Side-chain changes in a helical minibinder against a Novosphingobium AMIN domain-containing protein

The target was an AMIN domain-containing protein from Novosphingobium sp., possibly a single domain of it. Its site consisted mainly of β-strands, with adjoining loops.

Target sequence: MIFTTALALSSMQVQASAPHADFADQVSGQYRGDVISDSRGSSRSDVLVNVVKAGPNIVKIDASYARIPARTFKLERILATIQNSGGQDLFLYDMNKSPASLTLTIDEVSWSGVRTGASTP

Starting binder sequence: NEEEEEFRRQAEELEEEWEQAKDEEVEEEGKRLSKAEVFQRFKDKLDRLLDEALADPKIDPKAAKIAYHRVLKKLFLWYHQ

The predicted pose of the binder on its target:
Amino acid sequence: MIFTTALALSSMQVQASAPHADFADQVSGQYRGDVISDSRGSSRSDVLVNVVKAGPNIVKIDASYARIPARTFKLERILATIQNSGGQDLFLYDMNKSPASLTLTIDEVSWSGVRTGASTP
Amino acid sequence: NEEEEEFRRQAEELEEEWEQAKDEEVEEEGKRLSKAEVFQRFKDKLDRLLDEALADPKIDPKAAKIAYHRVLKKLFLWYHQ
């Protein structure tokens, strides 16, 4: 007969074959782009945004421009995009672009850019 | 200028097309599109409109990008409501 009793101690390694990587891992990296408009209507070129994993399917953004405040986003996938799952701010990663693009709208500040130098294994 | 006004009108027309579609069942090849497919379809149309505007030297790229972000945010809010 079968001897499957060892499964109780093996820490569920079989489930580690989950087919999908965490969305935070997929979008993390550095992006270079522009502030299209901030809360005062000003624009600014060459603004860096760092996207850093902050938990499962959660990222934090940190920008080189002080008027883009830090924010965390819980992520979900919608076909060719990965977007935040609610609220009034927008985080939208577009994997159909090459290089991948990122669009942010945070507290009336609009920024868009593309991934720099990153390779996703 | 006339090119910027035409772009703005086209963006508004796309927004109106989406407003009607979000309340109806959208079909393609005899199949109903999912909410995600509707989102992607209209985002693709909006992307193409922006690409055309950015290629036109008579259109202020800031104005085009502002209009793009406004419509994209409406689409986003609809999807995640």
């Amino acid at each position: 007969m079968i001897f499957t009793t060892a499964l109780a101690l093996s820490s569920m390694q079989v489930q580690a074959s989950a087919p999908h990587a965490d969305f935070a891992d997929q979008v993390s990296g550095q992006y270079r782009g522009d502030v299209i408009s901030d809360s005062r209507g000003s624009s600014r070129s060459d603004v860096l945004v760092n996207v850093v994993k902050a938990g499962p399917n959660i990222v934090k953004i940190d920008a080189s421009y002080a008027r883009i405040p830090a924010r965390t986003f819980k992520l979900e996938r919608i076909l060719a995009t990965i977007q935040n799952s609610g609220g009034q701010d927008l985080f939208l990663y577009d994997m159909n672009k090459s290089p991948a693009s990122l669009t942010l709208t945070i507290d009336e500040v609009s920024w868009s850019g593309v991934r720099t130098g990153a390779s996703t294994p | 200028n006339e090119e910027e006004e035409e772009f703005r009108r086209q963006a508004e027309e796309l927004e109106e097309e989406w407003e009607q579609a979000k309340d109806e069942e959208v079909e393609e090849e005899g199949k109903r599109l999912s909410k995600a497919e509707v989102f992607q379809r209209f985002k693709d149309k909006l992307d193409r409109l922006l690409d055309e505007a950015l290629a036109d030297p008579k259109i202020d790229p800031k104005a085009a990008k502002i209009a793009y972000h406004r419509v994209l945010k409406k689409l986003f809010l609809w999807y995640h409501q």

All structures and outcomes described here were computed predictions of the interface, not measurements. The binder met the target through its second and third helices. Each candidate was compared with the parent sequence, the best design up to that point.

Modeling suggested that, upon changing alanine 36 to methionine and phenylalanine 76 to histidine, the binder retained its affinity. Met36 rested on the target's Leu79, as alanine had. His76 stayed against the target's Leu90 and added hydrogen bonds to Gln83, Asn84 and the Asp89 backbone. Lost contacts at binder Phe39 and Gln40 may have offset these, and the parent sequence was kept.

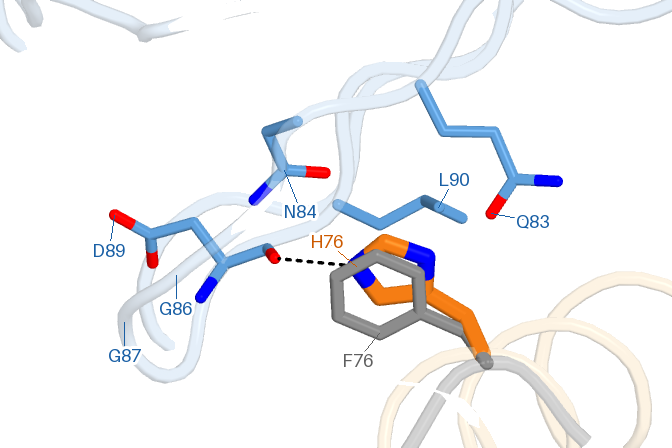
Phenylalanine 76 to histidine near target Gln83, Asn84, Asp89 and Leu90, with the old side chain gray, the new one orange and target residues blue. These views use one predicted model apiece and draw its polar contacts as dashes; the description keeps to bonds found in a majority of the models.

For the variant with lysine 62 to tryptophan and histidine 80 to threonine, predicted binding was worse. Trp62 lay against the target's Asp34, Ile36 and Ser43 but gave up lysine's hydrogen bonds to Ser43 and the Gly41 backbone. The shorter Thr80 lost the target's Glu76, Ser85 and Gln83. Added nonpolar surface apparently did not make up for these losses.

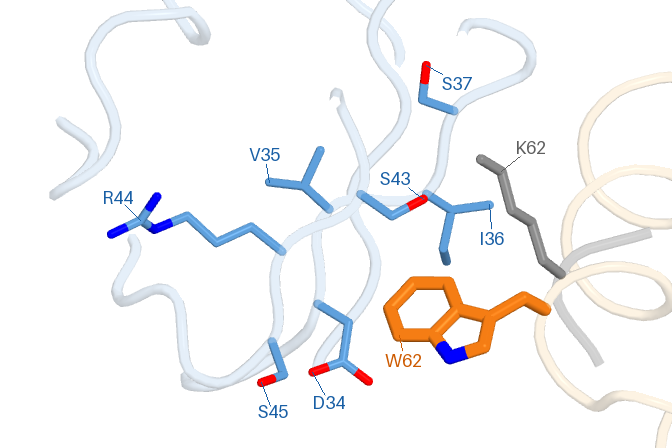
Lysine 62 to tryptophan near target Asp34, Ile36 and Ser43.

Changing arginine 8 to glutamate and lysine 43 to tyrosine left computed binding essentially unaltered. Position 8 lay outside the interface. Tyr43 still covered the target's Thr81 and Leu92, and replaced the salt bridge to Asp94 with packing and a hydrogen bond, seemingly an even trade. Neither change was kept.

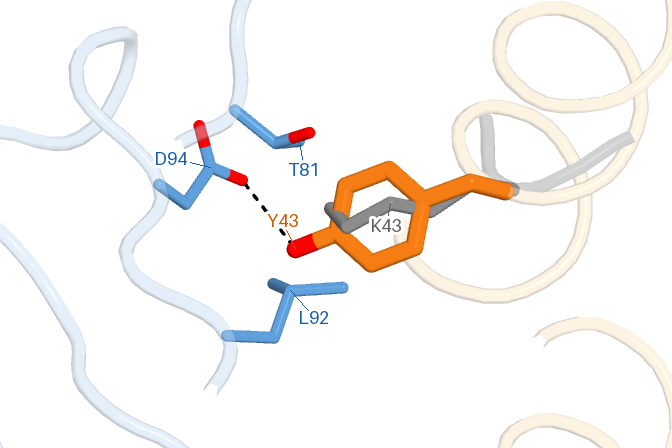
Lysine 43 to tyrosine near target Thr81, Leu92 and Asp94.

Upon changing lysine 62 to leucine, leucine 72 to tyrosine and lysine 73 to arginine, the binder was predicted to lose much of its affinity. It could not be placed reliably on the target, so the new contacts were unknown. Leucine cannot form lysine's side-chain hydrogen bonds, and tyrosine may have crowded the target's Leu90, which Leu72 had touched.

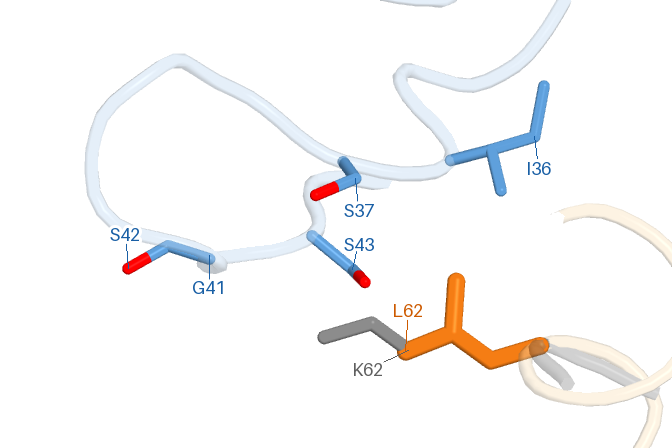
Lysine 62 to leucine, overlaid on the parent's pose, near target Ile36, Gly41 and Ser43.

With lysine 43 to isoleucine and phenylalanine 76 to alanine, modeled binding was far worse. No dependable binding geometry emerged. Isoleucine has no polar group for the target's Asp94, and alanine lacks the ring that had covered Gln83, Asn84, Asp89 and Leu90. Either loss could have contributed.

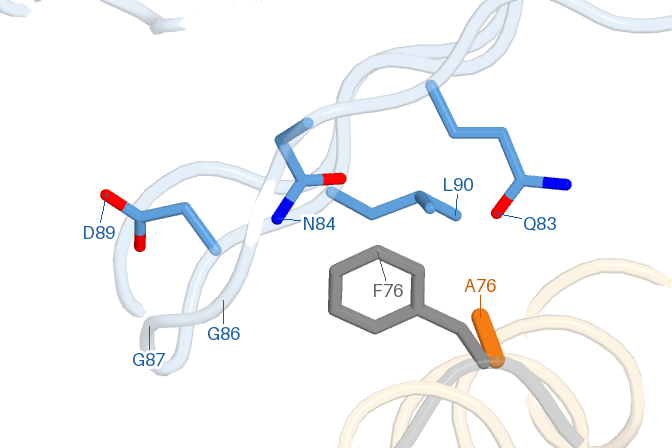
Phenylalanine 76 to alanine near target Gln83, Asn84, Asp89 and Leu90.

Much weaker binding was computed for lysine 43 to histidine, histidine 69 to threonine and histidine 80 to glycine. The binder's position was again uncertain. All three changes shortened interface side chains, including the one resting on the target's Ile36 and Ser110, and glycine also tends to destabilize helices.

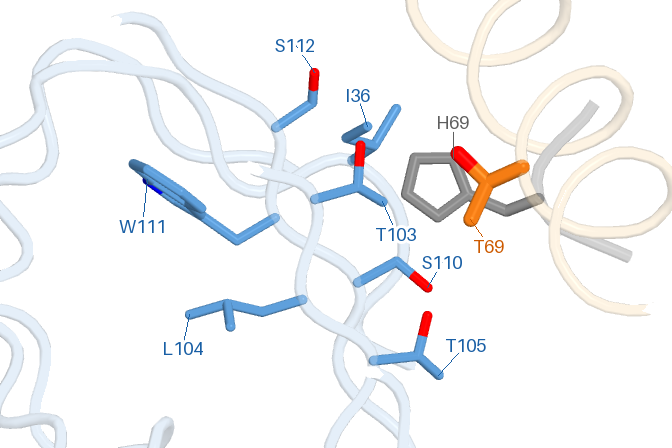
Histidine 69 to threonine near target Ile36, Thr103 and Ser110.

Modeling suggested that changing alanine 36 to threonine and leucine 77 to tryptophan cost affinity. Thr36 remained on the target's Leu79. Trp77 packed against the target's Gln88, which leucine had only grazed, and hydrogen bonded to its backbone. However, binder Phe39 left the target's Leu92 and binder Gln40 lost its bond to the Ala80 backbone, suggesting that the second helix sat less well.

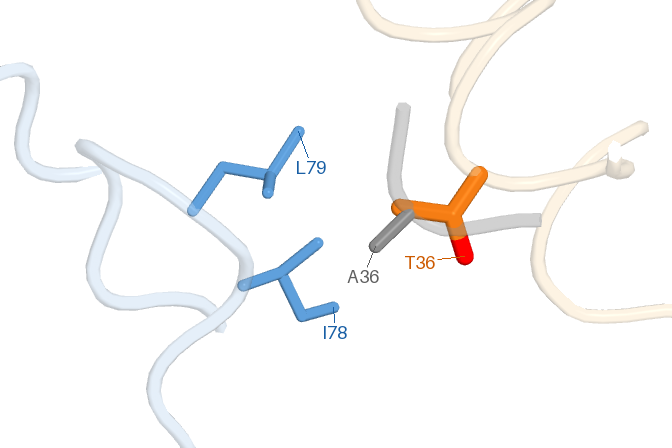
Alanine 36 to threonine near target Ile78 and Leu79.

The variant with lysine 73 to arginine and phenylalanine 76 to isoleucine was expected to bind worse. Arg73 only brushed the target's Thr105, where lysine had packed. Ile76 touched the target's Leu90 and Leu92 but abandoned Gln83, Asn84 and Asp89. A flat ring may span this partly polar patch better than a branched side chain.

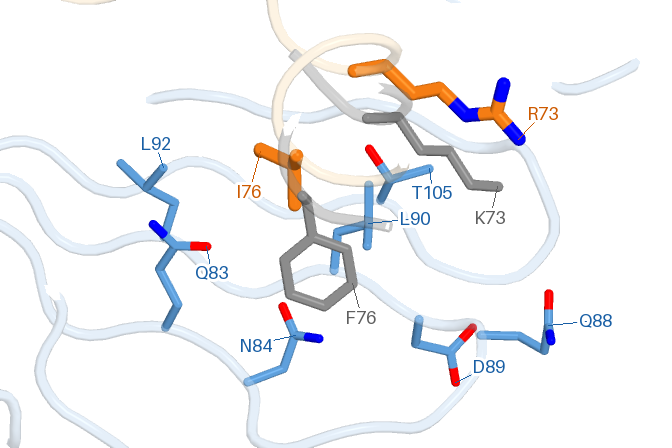
Phenylalanine 76 to isoleucine and lysine 73 to arginine near target Gln83, Asn84, Leu90, Leu92 and Thr105.

Changing lysine 43 to tyrosine, tyrosine 68 to phenylalanine and phenylalanine 76 to histidine gave tighter computed binding. Tyr43 again lay across the target's Thr81 and Leu92 and hydrogen bonded to Asp94. His76 packed against the target's Gln83 and Leu90 while bonding to the side chain and backbone of Asn84. Phe68 made only glancing contact with the target's Thr103. Rings bearing polar groups plausibly suited this mixed surface, but Tyr43 and His76 had each appeared earlier without a gain, so no single change could be credited. This candidate became the parent sequence.

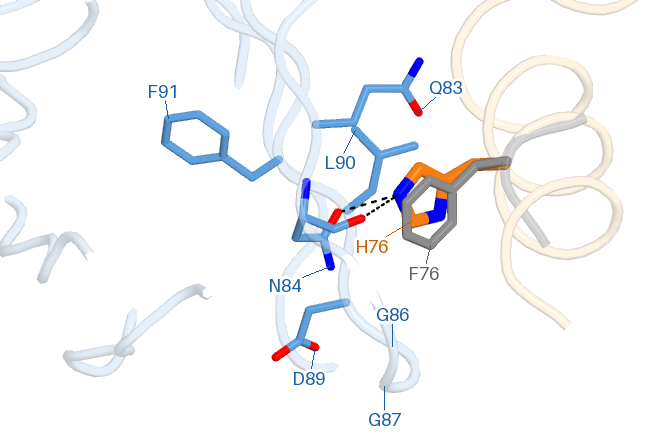
Phenylalanine 76 to histidine near target Gln83, Asn84 and Leu90.

Upon changing lysine 62 to aspartate and phenylalanine 68 to isoleucine, the binder lost predicted affinity. Asp62 still bonded to the target's Ser43 but not to the Gly41 backbone, and Ile68 made no lasting contact. Binder His69 and Leu72 lost the target's Ser110 and Thr103, respectively, perhaps because the third helix shifted.

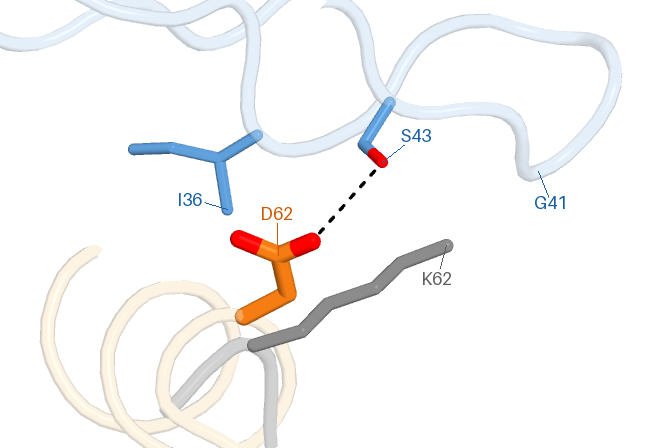
Lysine 62 to aspartate near target Ile36, Gly41 and Ser43.

For glutamine 40 to arginine, aspartate 47 to glutamine and tyrosine 79 to arginine, the modeled interface bound far worse. Arg40 lost the hydrogen bond to the target's Ala80 backbone, and Gln47 gave up the salt bridge to Lys97. Arg79 stayed on the target's Ile78 and paired with Glu76. Neither that new salt bridge nor removing the like charge near the target's Asp94 was enough to compensate.

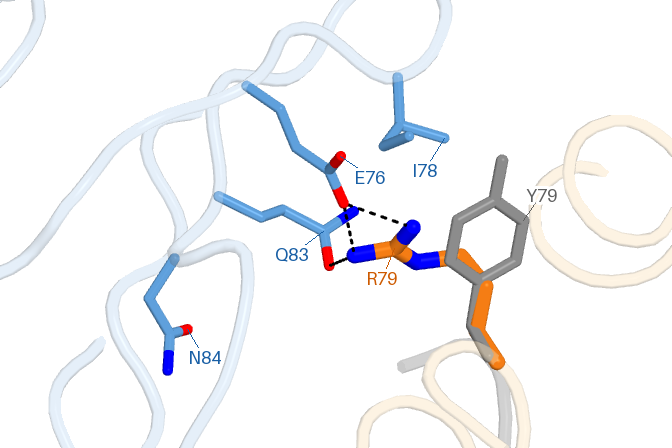
Tyrosine 79 to arginine near target Glu76 and Ile78.

Computed binding was much weaker with tyrosine 43 to arginine, lysine 73 to threonine and tyrosine 79 to isoleucine. Arg43 formed a salt bridge with the target's Asp94, but left Thr81 and Leu92 and approached the like-charged Lys97. Thr73 bonded to the target's Thr105 instead of the Gln88 backbone, and Ile79 scarcely reached Ile78. Losing the packing of both aromatic rings probably mattered.

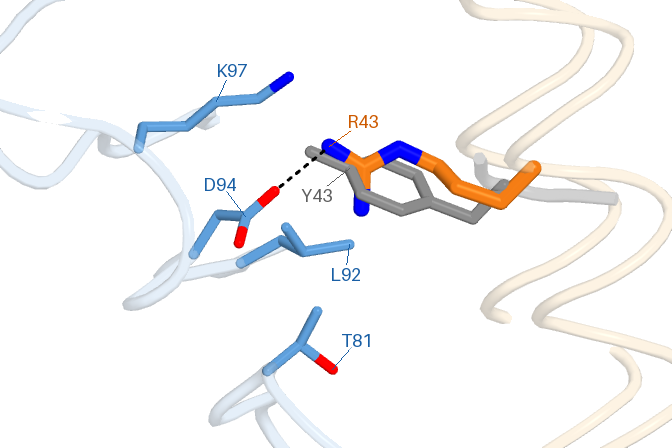
Tyrosine 43 to arginine near target Thr81, Leu92, Asp94 and Lys97.

Modeling suggested a loss of affinity upon changing alanine 36 to leucine, tyrosine 43 to phenylalanine and lysine 65 to arginine. Leu36 stayed on the target's Leu79, and Arg65 kept Ile36 while adding a hydrogen bond to Ser112. Phe43 still covered the target's Thr81 and Leu92 but, lacking a hydroxyl, lost Asp94. That may explain the decline, although binder Phe39 also left the target's Gln83 and Leu92.

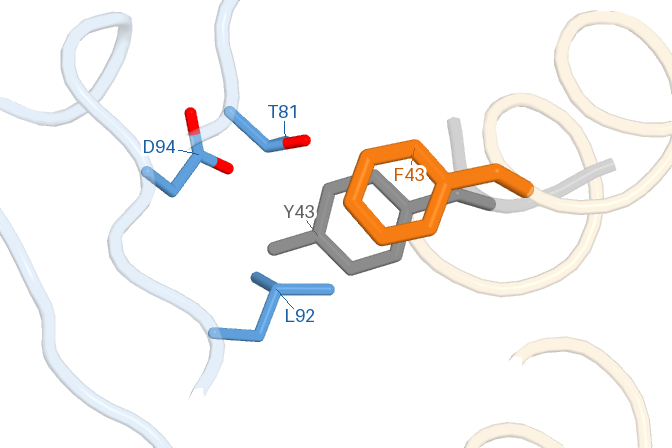
Tyrosine 43 to phenylalanine near target Thr81, Leu92 and Asp94.

The variant with alanine 11 to isoleucine and aspartate 23 to arginine was predicted to bind better. Both positions lay in the first helix, with no persistent target contact before or after. Binder His69 newly touched the target's Trp111, but the contacts did not clearly explain the gain, which may have been indirect. This candidate became the parent sequence.

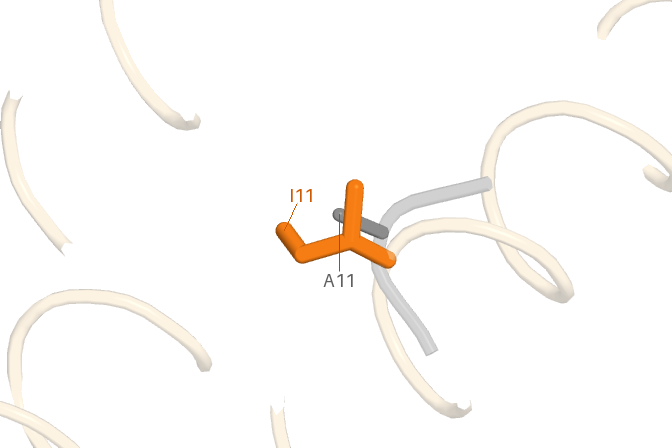
Alanine 11 to isoleucine, with no target residue close enough to be drawn.

Far weaker binding was computed for tyrosine 43 to arginine, phenylalanine 68 to methionine and histidine 76 to asparagine. Arg43 paired with the target's Asp94 and touched Leu92 but lost Thr81, while Met68 did not engage the target. Asn76 kept histidine's bonds to the target's Asn84 and added one to Gln83, yet binder Phe39 and Leu72 lost Leu92 and Leu90, respectively. Polar contacts apparently could not replace the packing that accompanied the rings.

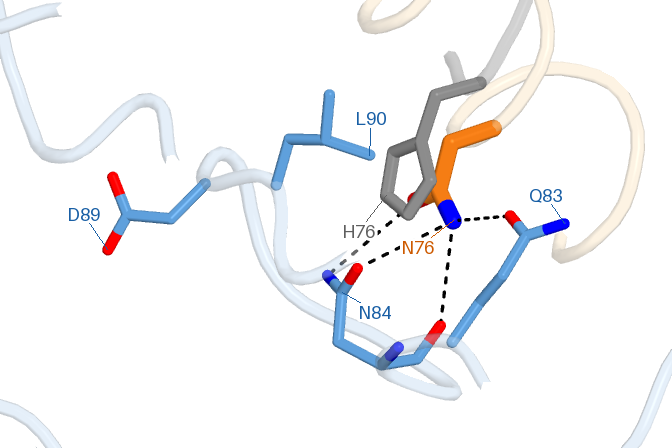
Histidine 76 to asparagine near target Gln83, Asn84 and Leu90.

Upon changing glutamate 16 to arginine and lysine 62 to glutamate, the binder retained its predicted affinity. Position 16 was away from the interface, and Glu62 preserved the hydrogen bond to the target's Ser43. A positive charge therefore seemed unnecessary at position 62. The parent sequence was kept.

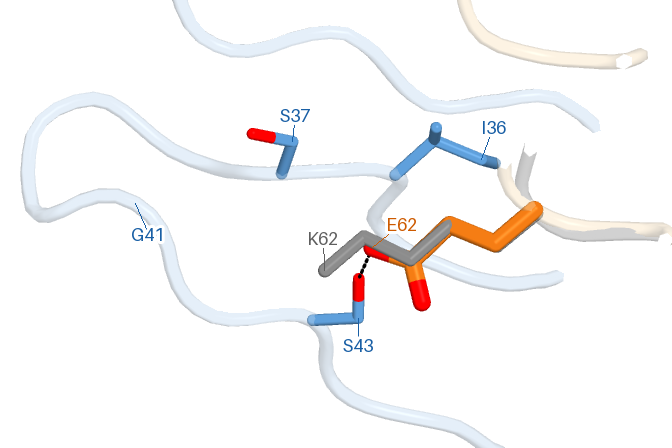
Lysine 62 to glutamate near target Ile36, Gly41 and Ser43.

With phenylalanine 68 to tryptophan, histidine 69 to phenylalanine and leucine 72 to lysine, modeled binding was far worse. Trp68 reached the target's Ser112, and Phe69 spread beyond Ser110 and Trp111 onto Ile36, Thr103 and Ser112. Lys72 kept leucine's neighbors, the target's Leu90, Leu92 and Thr103. Placing a charge against this largely nonpolar patch was a likely cost, though it was not tested alone.

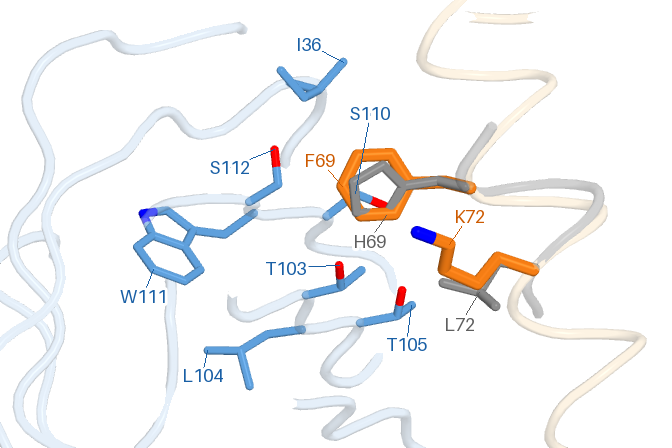
Histidine 69 to phenylalanine and leucine 72 to lysine near target Thr103, Ser110, Trp111 and Ser112.

The best design carried Ile11, Arg23, Tyr43, Phe68 and His76 as its changes. It was predicted to bind far better than the starting binder, with a confidently modeled interface.

Final binder sequence: NEEEEEFRRQIEELEEEWEQAKREEVEEEGKRLSKAEVFQRFYDKLDRLLDEALADPKIDPKAAKIAFHRVLKKLHLWYHQ

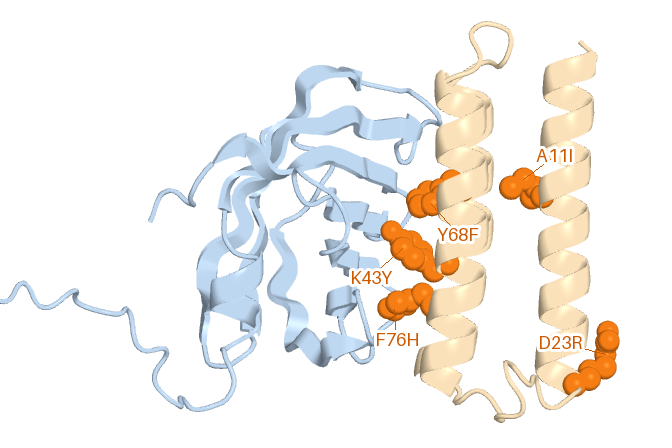
The final complex, with the target pale blue, the binder pale orange and side chains that differ from the start as orange spheres.

Overall, the predictions favored covering the target's Leu90 and Leu92 while hydrogen bonding to the polar residues around them. This called for rings with polar groups at binder positions 43 and 76: tyrosine toward the target's Asp94 and histidine toward Asn84. Nonpolar Phe39 and Leu72 in the binder completed that patch. Around it, the favored binder kept Gln40 on the target's Ala80 backbone, Asp47 with Lys97, His69 on Ser110, Tyr79 on Ile78 and His80 on Gln83. Position 62 appeared to suit a long polar side chain of either charge, reaching the target's Ser43.

The predictions disfavored candidates with arginine at position 43, a side chain without a ring at 76 or 79, a charged or bulkier residue at 72, or a shorter one at 80. Because changes always came in groups, these preferences remained inferences, and added contacts alone did not ensure tighter predicted binding.